# Design review: a nanobody against a bacterial DUF1285 domain-containing protein

Target sequence: MARAGFTAISSGKIRFGKDGRWYSDDEPIPNRAICRLFSRALKVQPNGRGRLELGEDKADVTIEDTPWVVVAVEGDPARGFTVVLNDETREPLDPASLRVGAENVLYCRVKGGHEARFLRPAYYDLLRHAEPDEGGRVVLPVGGRRVPLGERPA

Starting nanobody (VHH) sequence: QVQLVESGGGLVQPGGSLRLSCAASGFFLIIHTMNWVRQPPGKGLEWVSDISPIDGTTTYADSVEGRFTIIRDNDKKMVYLQMTSLKTEDTAVYYCARGSMDGGPPGSIDGLDYEGQGTQVTVSS

This is the structural model for those sequences.
């Protein structure tokens, strides 16, 4: 029997972007509370793949870069820093976990060993405390150490 | 496989009550506005009600406000329409429909997805 008004429903593929946003079929999920819930429920499997299970809703998650992102940094070099994640949780920054990757992107470790990409605002939160180094590079003086932060943006 | 399966329709007298159910599968229910729409005999589709994601804000067509209640259970992937004080004008095939993630204008049937067979509600004395 013909159905009035029927439209094909999309597949519902779930992705966590390197921009810190959640996507369904490549459309941004706009509700912040849902995105927070997804990031707090996200399970990272040993092979690096993501999984969400919320009641009867279950899906594999494509993780574009890292399973969480750093959206802000609080604190100072004397007291140490705290990272604020996209799920609104906070953790002490371990300066030894800082790594500069491709395209001058900064990473740290969170949630017991997973990498988190710094978004641009969080990177600038750390740059406020950085000192110049050789060749246009910058370092963060923290804990008696000089931790590399990559190249100072032009 | 995305599916919406409606049930709970039937024959009822004016003033009676029914509860329609919609079982959703193949997508994350919590991220979508969910709707009931209906098609009366010989007429086009008519929007009935919607319920927003996560916060559960509800809206209703003027013709059903105060008599119908839309409910979502995200954990069980169910949407319901509780109907009371039924009138003969409520006779229709009722469809559960998936809306957008950010919602369109309230009361719009544009862009809604209807995948089920619907469930017949007949209000007759």
């Amino acid at each position: 029997m013909a159905r009035a008004g029927f439209t094909a429903i999309s597949s519902g593929k779930i992705r966590f972007g390197k921009d810190g946003r959640w996507y369904s079929d490549d459309e941004p999920i706009p509700n912040r509370a849902i995105c927070r819930l997804f990031s707090r429920a996200l399970k990272v499997q040993p092979n690096g793949r993501g999984r969400l299970e919320l009641g009867e809703d279950k899906a594999d998650v494509t993780i574009e870069d890292t399973p969480w992102v750093v959206v802000a940094v609080e604190g100072d070099p004397a007291r140490g820093f705290t990272v604020v994640l996209n799920d609104e949780t906070r953790e002490p920054l371990d300066p030894a976990s800082l790594r500069v990757g491709a395209e001058n992107v900064l990473y740290c470790r969170v949630k017991g060993g997973h990498e988190a990409r710094f978004l641009r605002p969080a990177y600038y939160d750390l740059l406020r405390h950085a000192e110049p180094d050789e060749g246009g590079r910058v370092v963060l003086p923290v804990g008696g150490r000089r931790v590399p932060l990559g190249e100072r943006p032009a | 496989q995305v599916q919406l399966v409606e049930s709970g329709g039937g024959l009822v007298q004016p003033g009676g009550s029914l509860r329609l159910s919609c079982a959703a599968s193949g997508f994350f229910l919590i991220i979508h506005t969910m709707n009931w729409v209906r098609q009366p005999p010989g007429k086009g589709l008519e929007w009935v009600s919607d319920i927003s994601p996560i916060d559960g804000t509800t809206t209703y067509a003027d013709s059903v406000e105060g008599r119908f209640t839309i409910i979502r259970d995200n954990d069980k992937k169910m949407v319901y329409l509780q109907m009371t004080s039924l009138k003969t004008e409520d006779t229709a095939v009722y469809y559960c429909a998936r809306g957008s993630m950010d919602g369109g204008p309230p009361g719009s049937i544009d862009g809604l997805d209807y995948e089920g067979q619907g469930t017949q509600v007949t209000v007759s004395s």

The site on this DUF1285 protein centers on a hydrophobic patch, formed by target I14, L52, L54 and A59 on strands and target I34 and F38 on a helix. Acidic target E56 and D57 form one edge, and target S24, E27, I29 and P30 offer an adjoining surface. The starting nanobody covers the patch with CDR1, meets the helix with CDR2 and reaches the adjoining surface with CDR3.

Numbering runs sequentially along each chain, with no antibody scheme, and residues belong to the binder unless marked as the target's. None of these binders has been made or assayed; all structures and binding effects are predictions. Each step is compared with the current lead, initially the starting design.

## CDR1 and the hydrophobic patch

Step 1 combines F28W, L29A and D102P. In CDR1, F28 sits among target I14, F38, L52, L54 and D57 to A59, and L29 makes a backbone hydrogen bond to target D57. D102, in CDR3, grazes target P30. Relative to the current lead, the set is predicted to be highly detrimental to binding. No reliable pose emerges. Tryptophan may be too large for the patch, though the other mutations could share the blame.

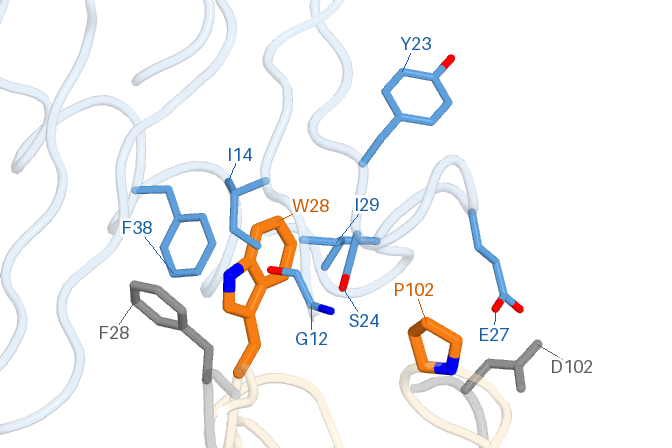
F28W and D102P laid onto the earlier pose near target I14, S24, I29 and F38, with old side chains gray, new ones orange and target residues blue. Dashes in these pictures mark polar contacts in a single prediction; the text counts only contacts that most of the models share.

Step 2 makes G26D, F28L and R98Y. G26 lies at the fringe of target S11, F28 fills the patch, and R98, at the base of CDR3, hydrogen-bonds to target S10. When modelled, these mutations hurt binding badly. The nanobody adopts a different pose in which none of the new residues keeps a steady contact. A smaller side chain in the patch is one possible cause.

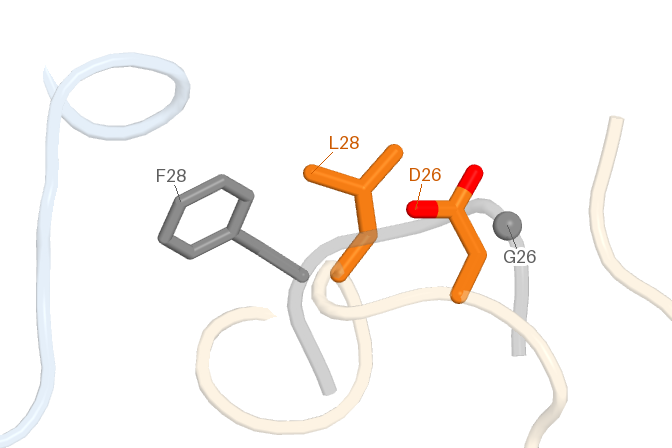
F28L and G26D, with the old binder laid onto the new pose.

Step 3 tries F28Y, I31V and M101V. Alongside F28 in the patch, I31 rests on target I29, I34 and F38, while M101 in CDR3 lies across target S24, E27, I29 and P30. The predicted outcome is a strongly destabilized complex, with no dependable placement. Burying a tyrosine hydroxyl may be costly, and the valines may fall short of their partners.

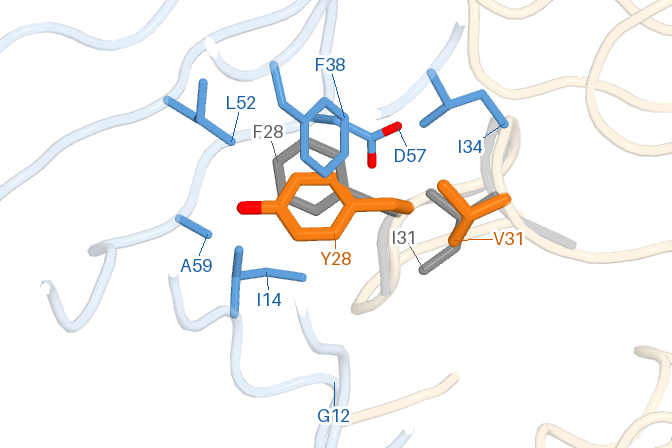
F28Y and I31V laid onto the earlier pose, near target I14, I34, F38 and L52.

Step 4 brings F28D, I30F and R98A. F28 and I30 both lean on target F38, and R98 bonds to target S10. Taken together, the mutations appear to disfavor binding heavily in the prediction, and the pose is unresolved. Aspartate would put a charge among nonpolar residues and near target D57, which plausibly contributes.

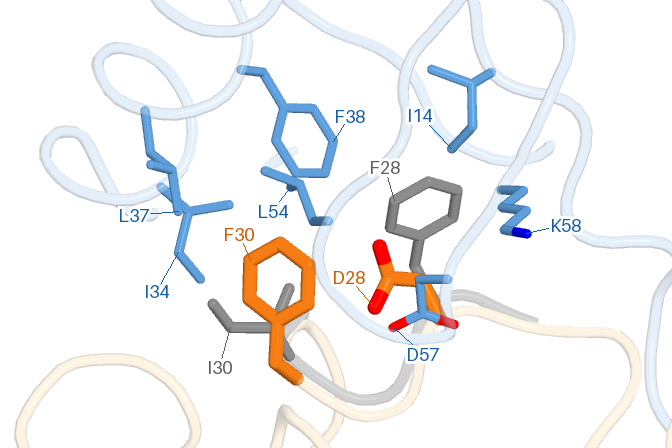
F28D and I30F laid onto the earlier pose, near target I14, L37, F38 and D57.

## CDR3 and the flanks of the patch

Step 5 isolates R98S, replacing the arginine that bonds to target S10. With serine in place, affinity is expected to be much lower. S98 only brushes target F6, and the pose shifts. V2 leaves target I9, I31 leaves target I29, and framework D75 loses its backbone bond with target E56. New contacts form between F28 and target S11, I30 and target D57, and H32 and target I9, but apparently do not compensate. The spread of these changes suggests that R98 helps set how the nanobody sits.

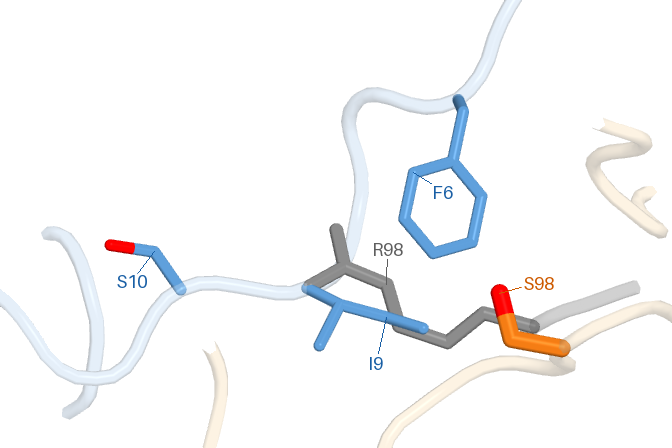
R98S with target F6, I9 and S10.

Step 6 joins L29N, M101Y and D102T. L29 bonds through its backbone to target D57, M101 covers the surface around target I29, and D102 skims target P30. The combination is likely, by computation, to be very damaging to binding. It yields no trustworthy pose, so contacts cannot show which mutation is responsible.

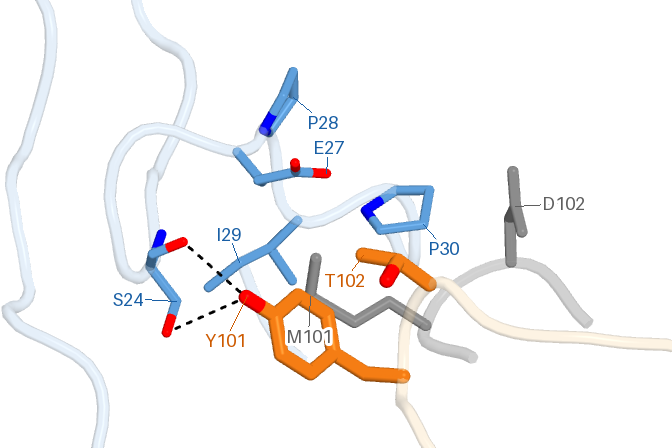
M101Y and D102T with target S24, E27, I29 and P30.

Step 7 takes M101Y alone, changing the residue that spans target S24, E27, I29 and P30. Evaluated computationally, it hurts binding severely. Again the nanobody finds no settled position, so this mutation could by itself account for step 6. A rigid aromatic ring probably cannot follow the surface as flexible methionine does.

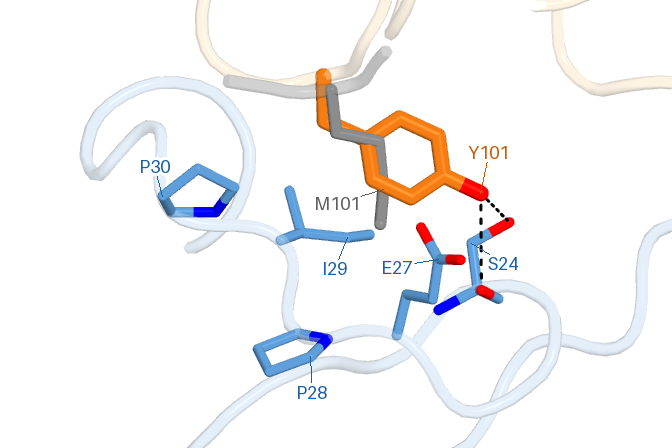
M101Y with target S24, E27, I29 and P30.

Step 8 combines F27T, I54Y and R98H. F27 grazes target D57, I54 in CDR2 rests on target A33 and I34, and R98 bonds to target S10. The computed outcome leaves the complex about as stable as before, and the mutations are not kept. T27 lightly touches target S10, G12, S24 and D57, Y54 retains the helix contacts, and H98 has no steady partner. The bond to target S10 thus looks dispensable. Histidine may supply bulk that serine lacks, or the accompanying mutations may offset a loss.

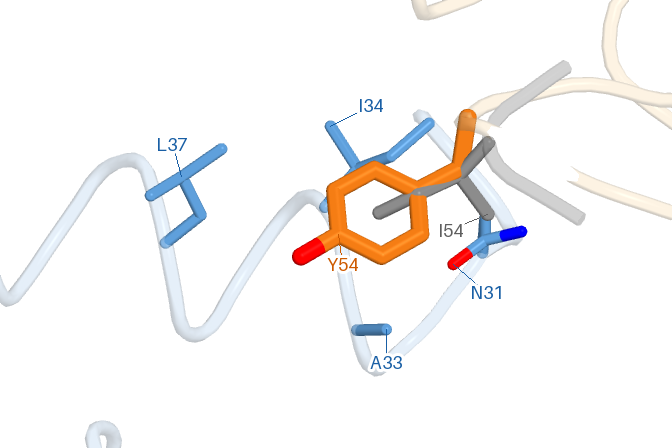
I54Y with target N31, A33, I34 and L37.

Step 9 makes only M101N, at the methionine lying against target I29 and P30. On its own, it appears to disfavor predicted binding strongly, and no credible pose results. Since both a short polar residue and a large aromatic one fare poorly, this surface seems to suit a long, pliable, nonpolar side chain.

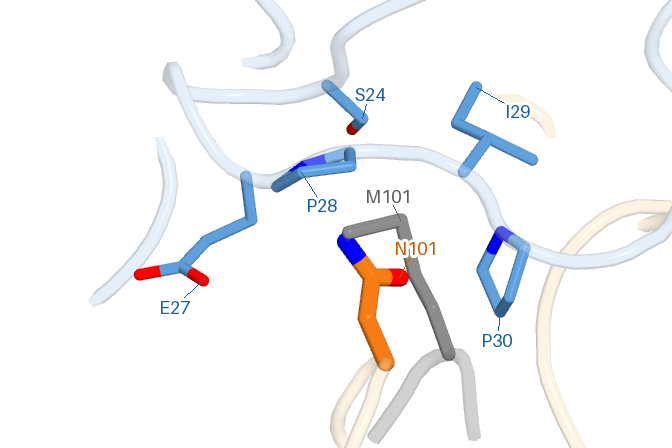
M101N with target S24, E27, I29 and P30.

## CDR1 and CDR2 between the acidic edge and the helix

Step 10 introduces L29H, I30T and I31L. L29 bonds to target D57, I30 touches target F38, and I31 contacts target I29, I34 and F38. Once these are in the sequence, predicted affinity is lower. H29 keeps the backbone bond, T30 adds hydrogen bonds to target D57, and L31 holds target I29 and F38 but not I34. P53 gains target I34 and D75 gains target G55, whereas F28 loses target I14 and M101 loses target I29. The added polar bonds seem not to repay the lost hydrophobic packing.

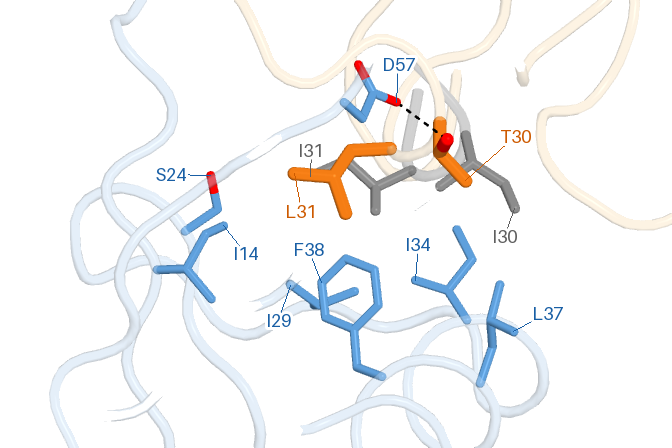
I31L and I30T with target I29, I34, F38 and D57.

Step 11 tries F28K, I54M and D102L. F28 occupies the patch, I54 meets the target helix, and D102 just reaches target P30. Against the current lead, the set is predicted to be highly unfavorable for binding, and its pose is uncertain. As with aspartate, the cost of burying a charge at position 28 is a reasonable suspect.

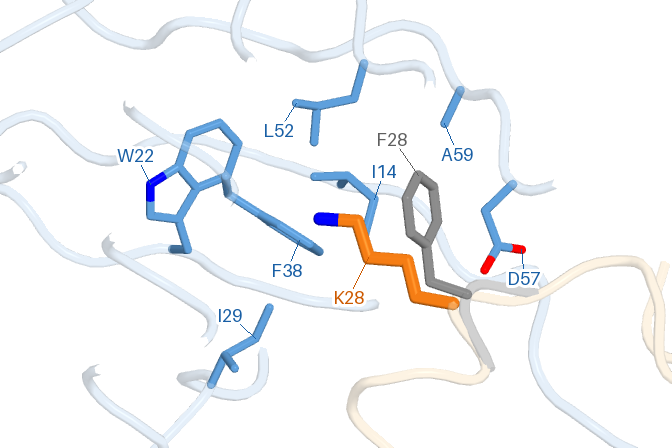
F28K laid onto the earlier pose, near target I14, F38, L52 and D57.

Step 12 makes F28L, P53E and M101T. P53 in CDR2 grazes target I34, while F28 and M101 cover the patch and its adjoining surface. In the model, the mutations hurt binding. L28 stays in the patch but misses target L52 and L54, and T101 only skims target S24 and P30. E53 settles against target I34, and I30 gains a backbone bond to target D57. Shorter reach at 28 and 101 probably explains the loss, although it is milder than with either lone M101 mutation.

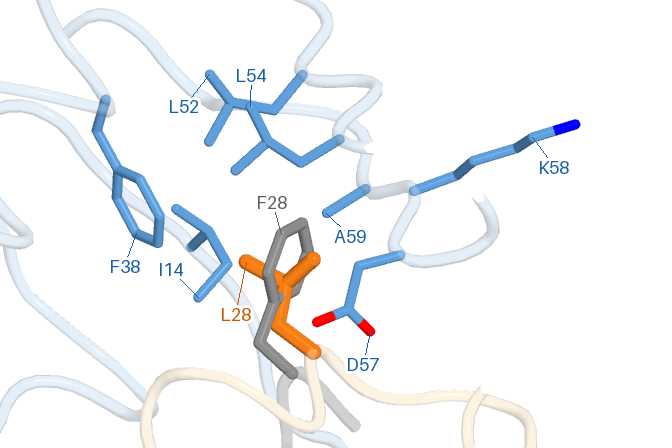
F28L with target I14, F38, L52 and L54.

Step 13 combines F27L, I54V and D102S. F27 and D102 sit at the margins, by target D57 and P30 respectively, and I54 lies on target A33 and I34. The predicted outcome is a less stable complex. L27 now presses on target D57 and A59, V54 merely brushes target N31, and S102 still skims target P30. F28 loses target I14, and the backbone bonds from L29 to target D57 and from D75 to target E56 disappear. Closer packing at 27 may displace the binder along this edge.

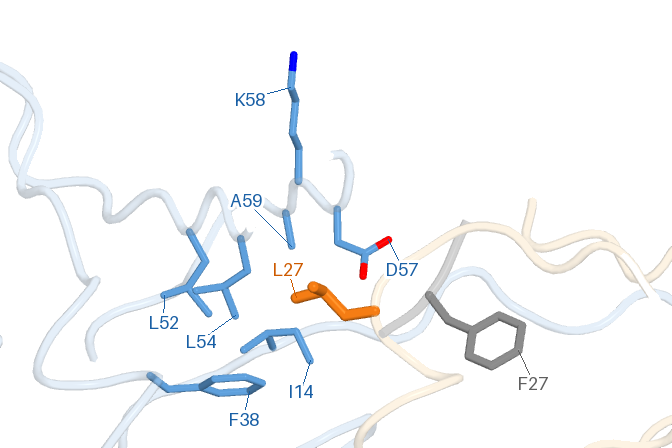
F27L with the old binder laid onto the new pose, near target D57, K58 and A59.

Step 14 applies F27W, F28L and I31Q. F27 borders target D57, F28 fills the patch, and I31 contacts target I29, I34 and F38. As a group, these appear to disfavor binding greatly in the calculation, which gives no reliable pose. Shrinking one hydrophobic contact while making another polar may leave CDR1 too little to hold.

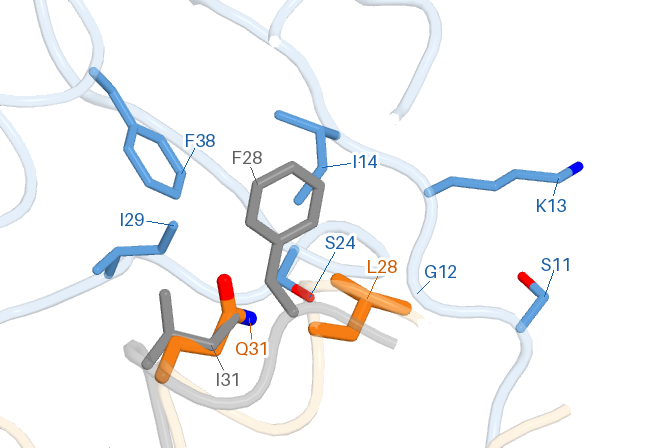
F28L and I31Q laid onto the earlier pose, near target I14, S24, I29 and F38.

## The binding loops and their periphery

Step 15 makes G107P, at a CDR3 glycine with no steady target contact. With proline there, affinity is predicted to be higher, and this variant becomes the current lead. P107 has no steady partner either, so contacts do not explain the gain. Proline restricts the backbone and may hold the loop nearer its bound shape.

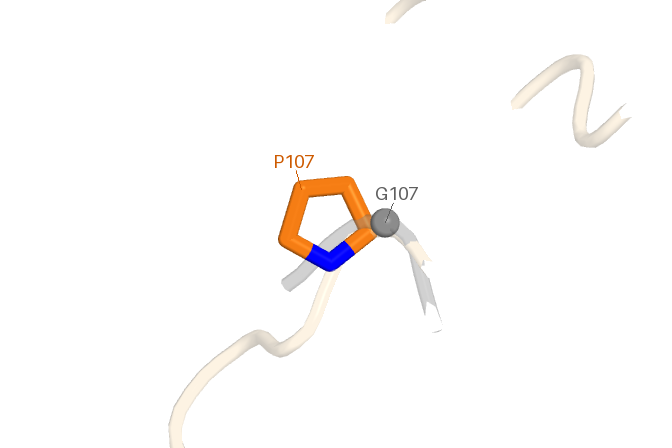
G107P, with no target residue close enough to be drawn.

Step 16 adds G26I, F28S and I31Y to that lead. G26 grazes target S11 and G12, F28 sits in the patch, and I31 rests on target I29, I34 and F38. The set is expected to be very detrimental to binding, and no clear pose is found. Serine would leave most of the patch uncovered, and tyrosine may crowd the helix.

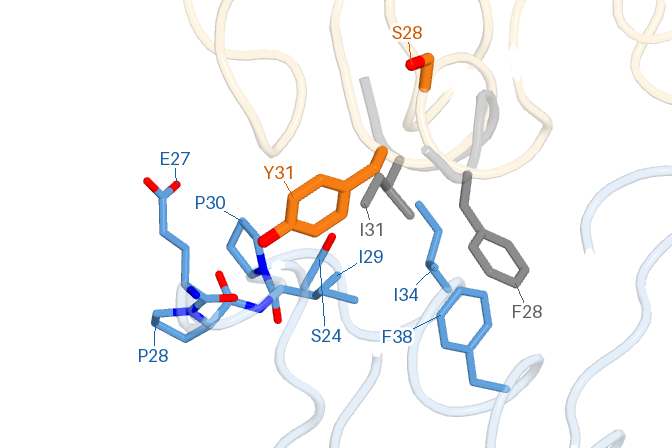
F28S and I31Y laid onto the earlier pose, near target I29, P30, I34 and F38.

Step 17 tries I31L, I54G and P105Y. I31 contacts target I29, I34 and F38, I54 rests on target N31, A33 and I34, and P105 in CDR3 has no steady contact. When modelled, the mutations help binding, and all are carried forward. The pose shifts: L31 holds target I29 and F38, G54 only grazes target N31 and I34, and I30 gains target I34. Y105 makes no lasting contact. Removing the side chain at 54 may let CDR1 settle against the helix, but no mutation is isolated, and I31L also appears in the unfavorable step 10.

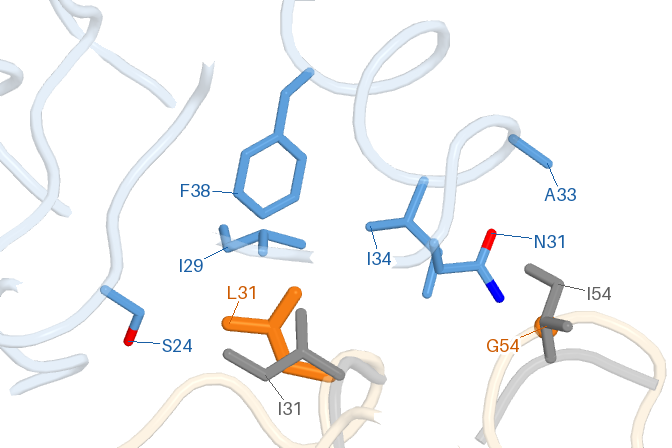
I31L and I54G with target I29, N31, I34 and F38.

Step 18 makes H32Y, D55E and G111E, one in each CDR, at positions without steady target contacts. The computed outcome is a more stable complex, and the variant becomes the current lead. Y32 lightly touches target S24, while neither glutamate finds a steady partner. So little contact does not explain the gain, which may involve loop shape or surface charge.

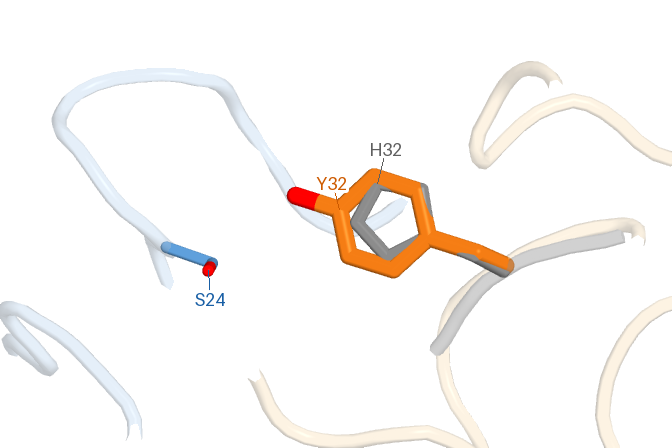
H32Y with target S24.

## The whole interface

The best design comes from step 18 and carries I31L, H32Y, I54G, D55E, P105Y, G107P and G111E. It is predicted to bind far better than the start, with a confidently modelled interface.

Its sequence: QVQLVESGGGLVQPGGSLRLSCAASGFFLILYTMNWVRQPPGKGLEWVSDISPGEGTTTYADSVEGRFTIIRDNDKKMVYLQMTSLKTEDTAVYYCARGSMDGGYPPSIDELDYEGQGTQVTVSS

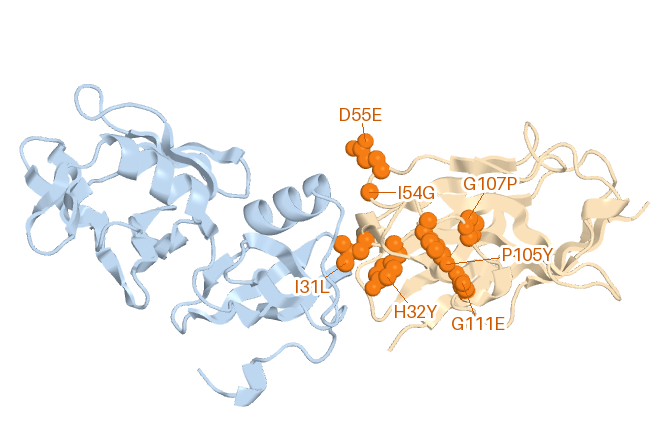
The whole final complex, with the target pale blue, the binder pale orange and side chains that differ from the start as orange spheres.

The predictions favor phenylalanine at 28, covering target I14, F38, L52, L54 and D57 to A59 and making a backbone bond with target S11. Every variant that replaces it fares worse, although none changes it alone. Beside it, they favor aliphatic residues at 30 and 31 against target I29, I34 and F38. Methionine at 101, across target S24, E27, I29 and P30, has direct support from single mutations.

At the acidic edge, the best model keeps backbone bonds from L29 to target D57 and from D75 to target E56. K77 forms a salt bridge with target D57 and a hydrogen bond to target S11, though neither D75 nor K77 is ever varied. R98 is worth retaining, even though its bond to target S10 is not among the final contacts.

The predictions argue against charged, smaller or bulkier residues at 28, tyrosine or short side chains at 101, serine at 98, and trading CDR1's hydrophobic packing for polar bonds. They favor keeping that nonpolar core and adjusting the loops around it, with proline at 107 the one gain traced to a single mutation.